Scientist: The target is glutaredoxin-dependent peroxiredoxin, with this sequence: MPIKVGDALPDVKVFEGTPGGEVKLRDLFAGKKGVIVAVPGAFTPGCSKTHLPGYVQNFDKFKAAGADIVACLATNDPFVMSAWGEAQGATGKVRMLSDMNAEATKAFDLGMDAMGLTRAQRYSMVIQDNVVKALNLQANPGEMTCSLADPTLEQVAKL

The starting minibinder is: EESDAETFLRVIRKMPPEEQLRVAKDVLMTLRFELFMLKRKNADPEEIEEVEDYMDEFEEVEKDLEKR

Computed backbone of the complex, before any changes:
């Protein structure tokens, strides 16, 4: 069953920067308010031109609304996520998290399987103290509407 | 103004050479996955063309890295 509003974040790890940069999601969001924006792939046109840029550009607004963490998640290699973050101007703003083993994606049950690979679906998730407060899952991973920065920011601001 | 492939190459040049090629292959596989999904749902030709253009650009990056 896909993760839903009211659920606790699962006890899973992701990576930041390098394969040795383990981050447990529960530790990251413990006692904190924040956002995960998940994308099907780093360096793809939609993710690079439309989806992630809004979170980078609105980072200060997220912070002003009380977000301690704004994180981007994809199943790409941690080096790819780090390079993509640098290319997107995310350094020091949006945390670029690699779910390279698809552990978080599978535990959320928000993946897409094809070609022997698991990729994340497209969504945004608002989290407070490890509890999911909003989940904006795109009905079509190629579409970018409910999971864009502006709608997600409104949800963060209401908490 | 840099293309996404040019930006990618500039950023990954700081990595050990063996990692550069591996991450370029990761990006290409990501684009192949996206193209597969778009074609399966009969996405608009413009969406498919945009991904194909990205693939062409990143394939040139991969070729450049293989020569090193």
């Amino acid at each position: 069953m896909p993760i839903k509003v009211g659920d606790a974040l699962p006890d899973v790890k992701v990576f930041e920067g390098t394969p040795g940069g383990e981050v447990k999601l529960r530790d990251l969001f413990a006692g904190k308010k924040g956002v995960i924006v998940a994308v099907p792939g780093a360096f793809t046109p939609g993710c690079s031109k439309t989806h992630l840029p809004g979170y980078v550009q609105n980072f200060d607004k997220f912070k002003a609304a009380g977000a301690d963490i704004v994180a981007c998640l994809a199943t790409n290699d941690p080096f790819v996520m780090s390079a993509w973050g640098e290319a997107q101007g995310a350094t020091g703003k949006v945390r670029m998290l690699s779910d390279m083993n698809a552990e978080a994606t599978k535990a959320f049950d928000l993946g897409m399987d094809a070609m022997g690979l698991t990729r994340a679906q497209r969504y945004s998730m608002v989290i407070q103290d490890n509890v999911v407060k909003a989940l904006n899952l795109q009905a079509n991973p190629g579409e970018m509407t409910c999971s864009l920065a502006d709608p997600t920011l409104e949800q963060v601001a209401k908490l | 103004e840099e293309s996404d492939a040019e930006t990618f190459l500039r950023v990954i040049r700081k990595m050990p050479p063996e990692e550069q090629l591996r991450v370029a292959k990761d990006v290409l596989m990501t684009l192949r996955f996206e193209l597969f999904m778009l074609k399966r749902k009969n996405a608009d030709p413009e969406e498919i063309e945009e991904v194909e253009d990205y693939m062409d650009e990143f394939e040139e990056v991969e070729k450049d890295l293989e020569k090193r």

Colleague: All structures and outcomes here come from computational predictions of the binding interface, not from measurements.

Scientist: The first candidate gives the binder leucine in place of Val11, which rests on target Ala83 and Glu86, and serine in place of Thr30, which touches target Gly41 and hydrogen-bonds to Asn76 and Arg119. How does it fare?

Colleague: It is a better predicted binder and becomes the parent sequence. Leu11 meets the same neighbors, while Ser30 keeps the hydrogen bonds with less packing. Leucine may fill its space better, though the pair cannot tell us which mutation helps.

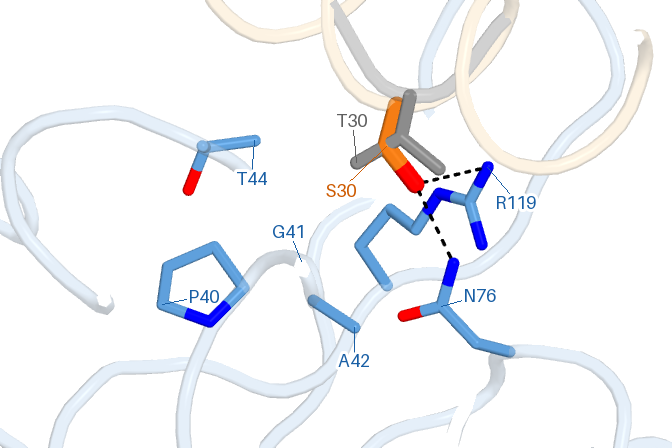
Serine (orange) in place of Thr30 (gray), with target residues in blue, including Gly41, Asn76 and Arg119. Each close-up shows one of several predicted models, with close polar atoms joined by dashes; the text goes by what most predictions agree on, which may be fewer bonds.

Scientist: What about lysine in place of Glu34, which grazes target Thr44, Pro45 and Gly46, with methionine in place of Val51, which sits against Pro45?

Colleague: The calculation disfavors them. Met51 still meets Pro45, but Lys34 finds no lasting partner, and binder Glu50 loses its salt bridge to target Lys49, which may contribute.

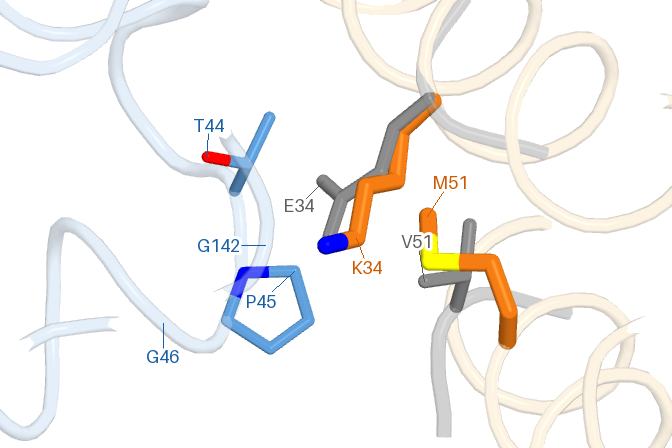
Lysine in place of Glu34 and methionine in place of Val51, near target Thr44, Pro45 and Gly46.

Scientist: And valine in place of Glu19, on the binder's second helix, just brushing target Phe79?

Colleague: This is favored and joins the parent sequence. Val19 settles against Phe79, whose aromatic ring probably suits a nonpolar neighbor better than a carboxylate.

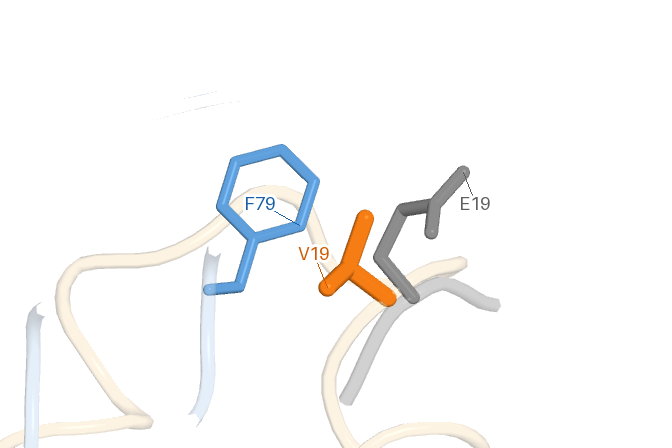
Valine in place of Glu19, beside target Phe79.

Scientist: Next is isoleucine in place of Val23, which contacts target Val80, with tyrosine in place of Phe58, which contacts target Phe43.

Colleague: That makes a poorer predicted binder. Ile23 additionally reaches target Phe79, but Tyr58 hardly meets Phe43. Losing that aromatic packing may outweigh the gain, although either mutation could be responsible.

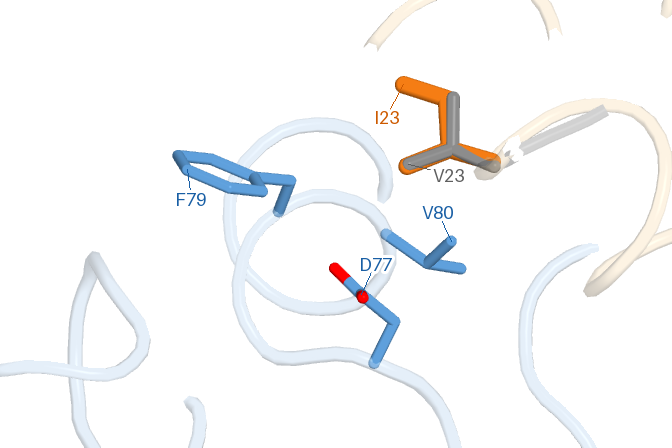
Isoleucine in place of Val23, with target Asp77, Phe79 and Val80.

Scientist: Binder Leu11 now lies against Ala83, Glu86 and Ala87 on a target helix. What happens with lysine in place of Leu11?

Colleague: It is disfavored by the calculation. Lys11 touches Ala83 and Glu86 but loses Ala87 and forms no salt bridge. The alanine patch likely prefers an uncharged side chain.

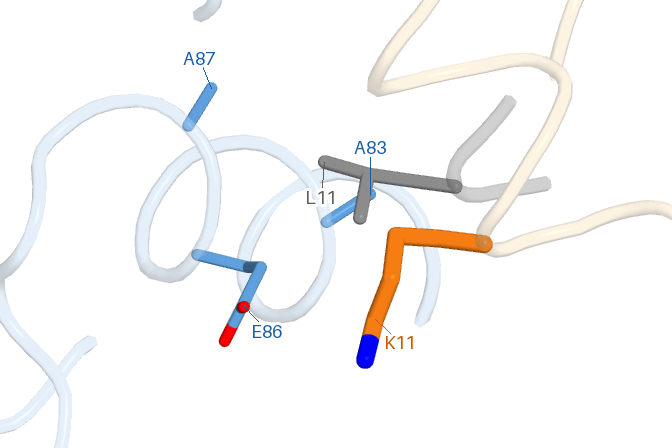
Lysine in place of Leu11, facing target Ala83, Glu86 and Ala87.

Scientist: How about glutamine in place of Lys14, the salt-bridge partner of target Glu86, plus tyrosine in place of Val19, next to target Phe79?

Colleague: The parent sequence remains the better predicted binder. Tyr19 still meets Phe79, while Gln14 has no stable contact. The cost could come from the missing salt bridge, the bulkier ring, or both.

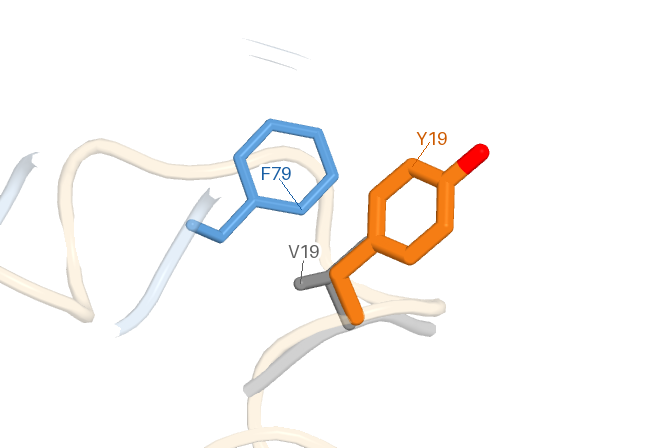
Tyrosine in place of Val19, beside target Phe79.

Scientist: Suppose the only mutation is tyrosine in place of Lys14, again replacing the partner of target Glu86.

Colleague: The prediction is about the same, so lysine stays. Tyr14 makes no lasting target contact, suggesting that the salt bridge is dispensable and that Tyr19 may have been the previous candidate's problem.

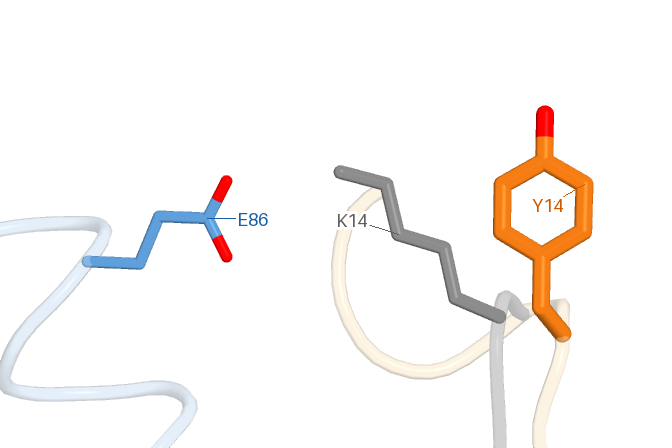
Tyrosine in place of Lys14, near target Glu86.

Scientist: Now take methionine in place of Leu31, which rests on target Thr44, and alanine in place of Phe33, which lies across target Met112, Ala114, Leu117 and Arg119.

Colleague: This is a far poorer predicted binder. Met31 only skims target Phe43 and Thr44, and Ala33 scarcely reaches Ala114 and Met115. Removing the ring probably leaves the target's strands uncovered, though both mutations reduce packing.

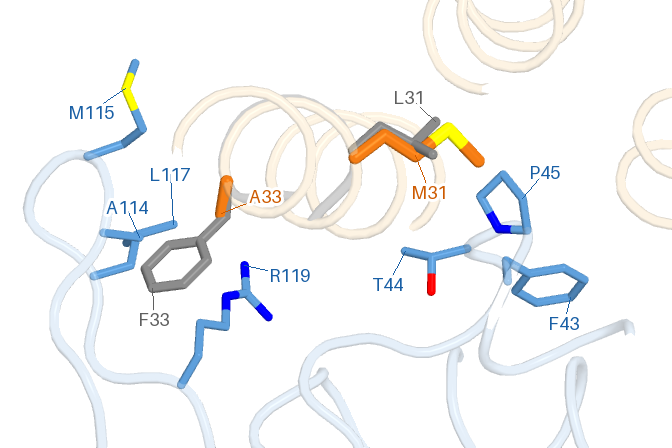
Methionine in place of Leu31 and alanine in place of Phe33, with target Thr44, Ala114, Leu117 and Arg119.

Scientist: What does leucine in place of Met15 do, in the binder loop touching target Phe79?

Colleague: The calculation has no real preference, and methionine is kept. Leu15 also contacts Phe79, so either nonpolar side chain seems adequate.

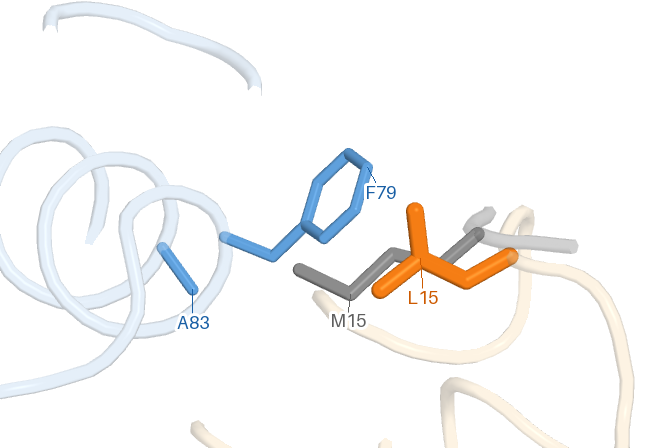
Leucine in place of Met15, near target Phe79 and Ala83.

Scientist: And tryptophan in place of Met37, which only grazes target Met112?

Colleague: Predicted binding is essentially unchanged, so it isn't adopted. Trp37 does lie more fully against Met112, and the contacts don't explain why that brings no benefit.

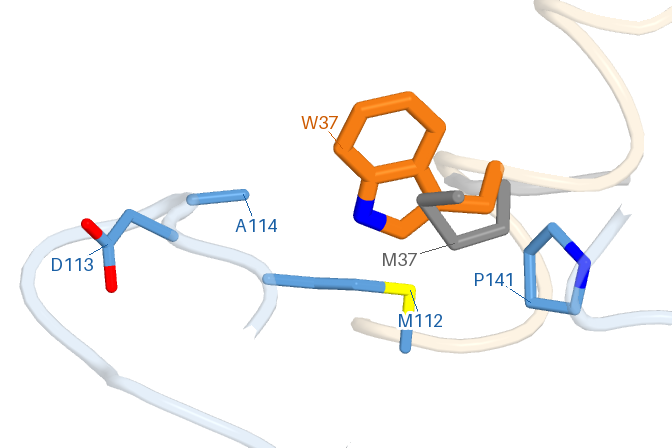
Tryptophan in place of Met37, with target Met112, Asp113, Ala114 and Pro141.

Scientist: What about tyrosine in place of Phe36, whose ring covers target Ala114 and Met115?

Colleague: It is neither favored nor disfavored, and the parent sequence stands. Tyr36 covers the same residues, and its hydroxyl apparently adds little.

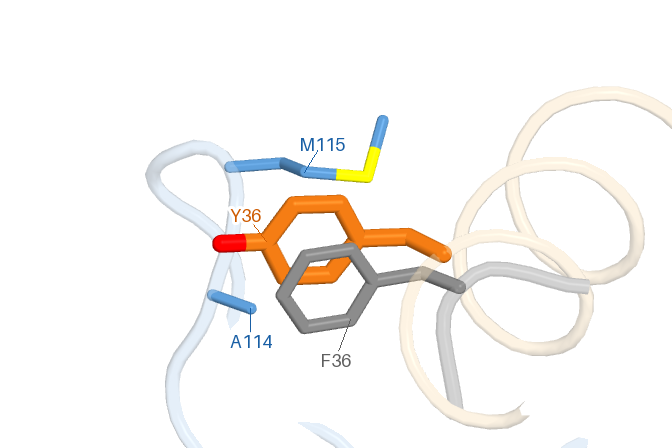
Tyrosine in place of Phe36, beside target Ala114 and Met115.

Scientist: On the binder's first helix, Phe8 leans against target Phe43. How does tyrosine in place of Phe8 fare?

Colleague: The calculation strongly disfavors it. Tyr8 keeps Phe43, reaches target Ser48 and Ala87, and hydrogen-bonds to Gln88. However, binder Thr7, Leu11 and Met15 lose their respective contacts with target Ala87, Ala83 and Phe79. Accommodating the hydroxyl may shift the helix, costing more than a hydrogen bond returns.

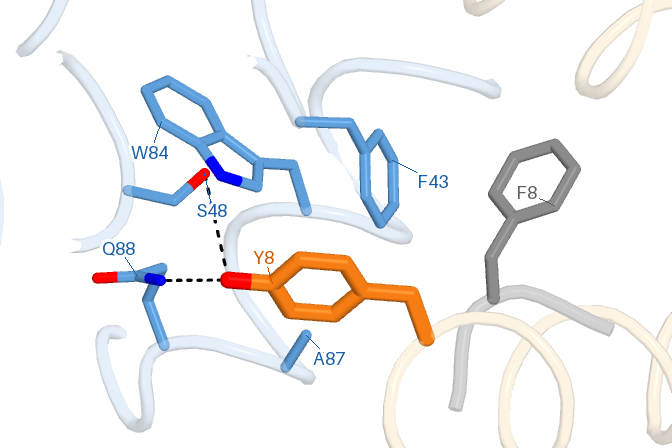
Tyrosine in place of Phe8, among target Phe43, Ser48, Trp84, Ala87 and Gln88.

Scientist: The next candidate has lysine in place of Met29, which touches target Leu117, and arginine in place of Leu31, which touches target Thr44.

Colleague: It is a much poorer predicted binder. Lys29 retains Leu117, but Arg31 has no consistent target partner. A charge where leucine packed is a plausible cause, though it isn't isolated here.

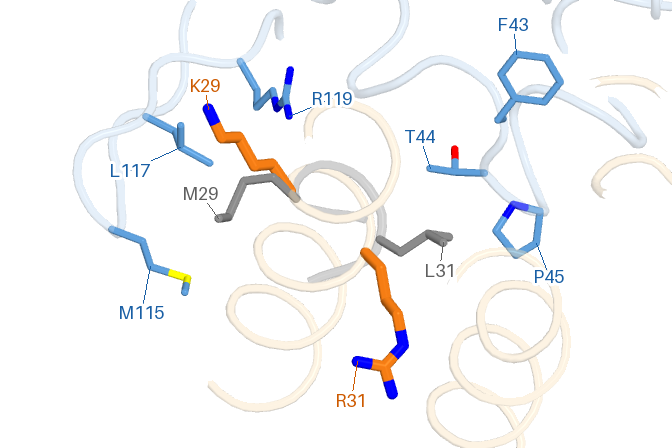
Lysine in place of Met29 and arginine in place of Leu31, with target Phe43, Thr44 and Leu117.

Scientist: What if valine goes back in place of Leu11, against target Ala83, Glu86 and Ala87?

Colleague: The reversal is disfavored, so leucine earns its place independently of Ser30. Val11 touches the same residues, but leucine's longer reach may give a snugger fit.

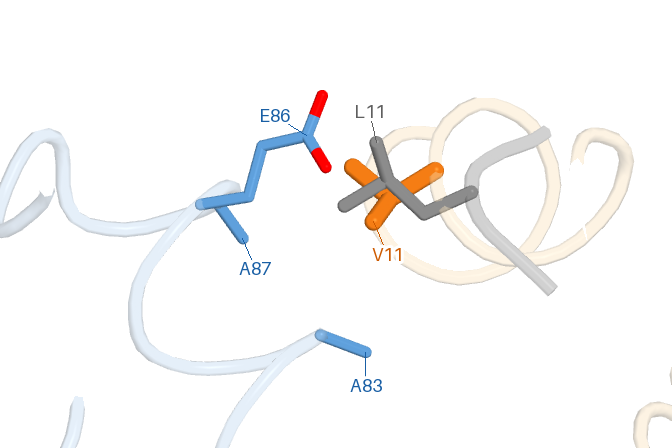
Valine in place of Leu11, facing target Ala83, Glu86 and Ala87.

Scientist: And methionine in place of Leu31 on its own, at the contact with target Thr44?

Colleague: Predicted binding is poorer. Met31 only brushes target Phe43 and Thr44, and binder Glu50 and Val51 lose their packing against target Pro45. Leucine's branched shape may brace this region. The drop is larger when Ala33 comes too, which suggests Phe33 matters as well.

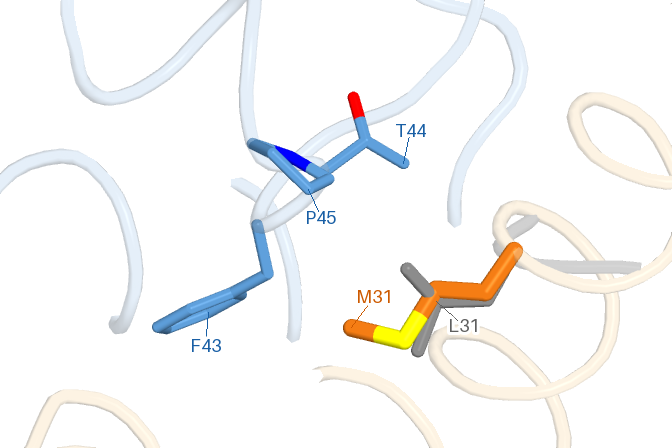
Methionine in place of Leu31, near target Phe43, Thr44 and Pro45.

Scientist: How about alanine in place of Met29, trimming the side chain that meets target Leu117?

Colleague: It comes out about level with the parent sequence, which is retained. Ala29 scarcely reaches target Leu117 and Arg119. Methionine's packing may matter little, or contacts gained elsewhere, such as binder Val23 with target Phe79, may compensate.

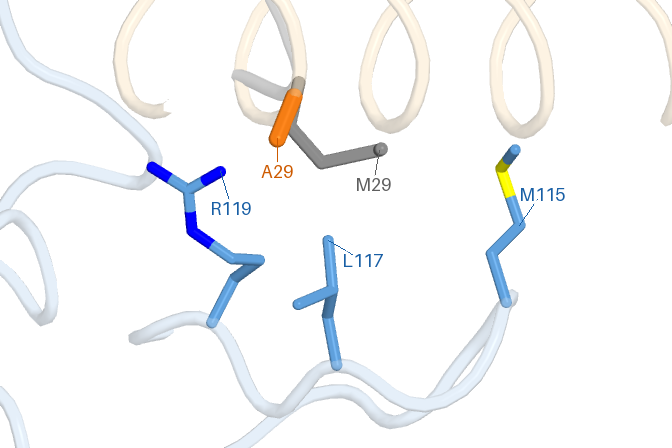
Alanine in place of Met29, with target Met115, Leu117 and Arg119.

Scientist: And isoleucine in place of Val19, against target Phe79?

Colleague: The calculation hardly separates them, so valine stays. Ile19 also rests on Phe79, and valine seems already large enough for the job.

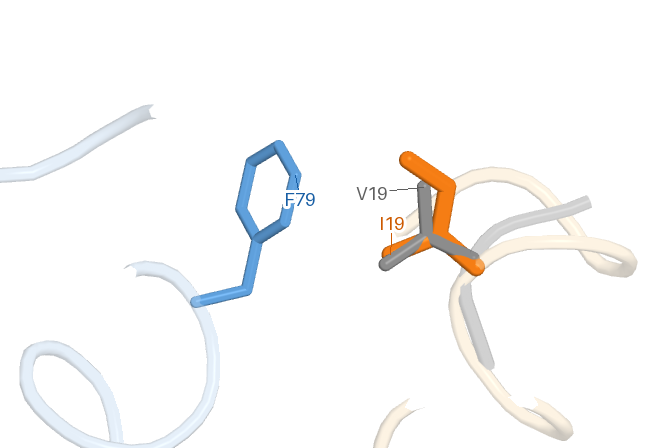
Isoleucine in place of Val19, beside target Phe79.

Scientist: Consider leucine in place of Phe33, which spans target Met112, Ala114, Leu117 and Arg119, with phenylalanine in place of Glu34, which skims target Thr44 and Pro45.

Colleague: That pair is heavily disfavored. Phe34 gains packing against Pro45, but Leu33 keeps only Ala114 and Arg119. Leucine probably cannot cover the strands as a broad ring does, although Phe34 may share the blame.

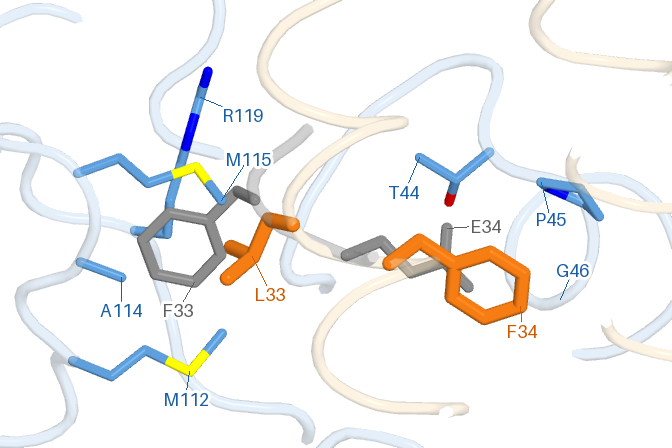
Leucine in place of Phe33 and phenylalanine in place of Glu34, with target Pro45, Met112, Ala114 and Arg119.

Scientist: What about valine in place of Phe8, the ring next to target Phe43?

Colleague: The result is a far poorer predicted binder. Val8 still touches Phe43, but binder Val27 loses target Val80, and the third helix loses some packing against target Pro45 and Lys49. With tyrosine also disfavored, this site appears to need both phenylalanine's size and its nonpolar tip.

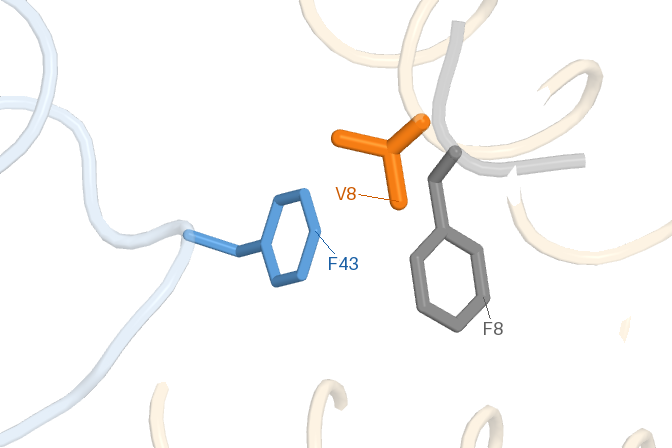
Valine in place of Phe8, beside target Phe43.

Scientist: Which candidate is best overall?

Colleague: The one with leucine in place of Val11, valine in place of Glu19 and serine in place of Thr30. It is a far better predicted binder than the start, with a confidently modelled interface.

Its sequence is: EESDAETFLRLIRKMPPEVQLRVAKDVLMSLRFELFMLKRKNADPEEIEEVEDYMDEFEEVEKDLEKR

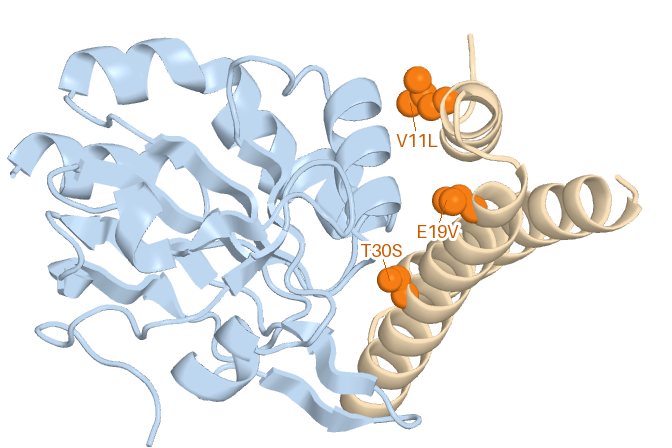
The final complex, with the target pale blue, the binder pale orange and its changed side chains, Leu11, Val19 and Ser30, as orange spheres.

Scientist: So what does this target want from a binder?

Colleague: The predictions favor closely fitted nonpolar side chains. On the binder, that means phenylalanine at 8 against target Phe43, leucine at 11 against target Ala83 and Ala87, valine or isoleucine at 19 against target Phe79, leucine at 31 against target Thr44, and probably phenylalanine at 33 across the target's strands. Between these patches, binder Ser30 hydrogen-bonds to target Asn76 and Arg119, though its advantage over threonine is unproven.

Binder positions 14, 15, 29, 36 and 37 each tolerate a substitution without gaining from it. The predictions argue against shrinking Phe8 or adding a hydroxyl to it, shortening Leu11 or making it lysine, and putting methionine at 31. Arginine at 31 and smaller residues at 33 also look risky, on evidence from paired mutations. Extra contacts alone don't ensure better predicted binding, especially when existing packing is lost.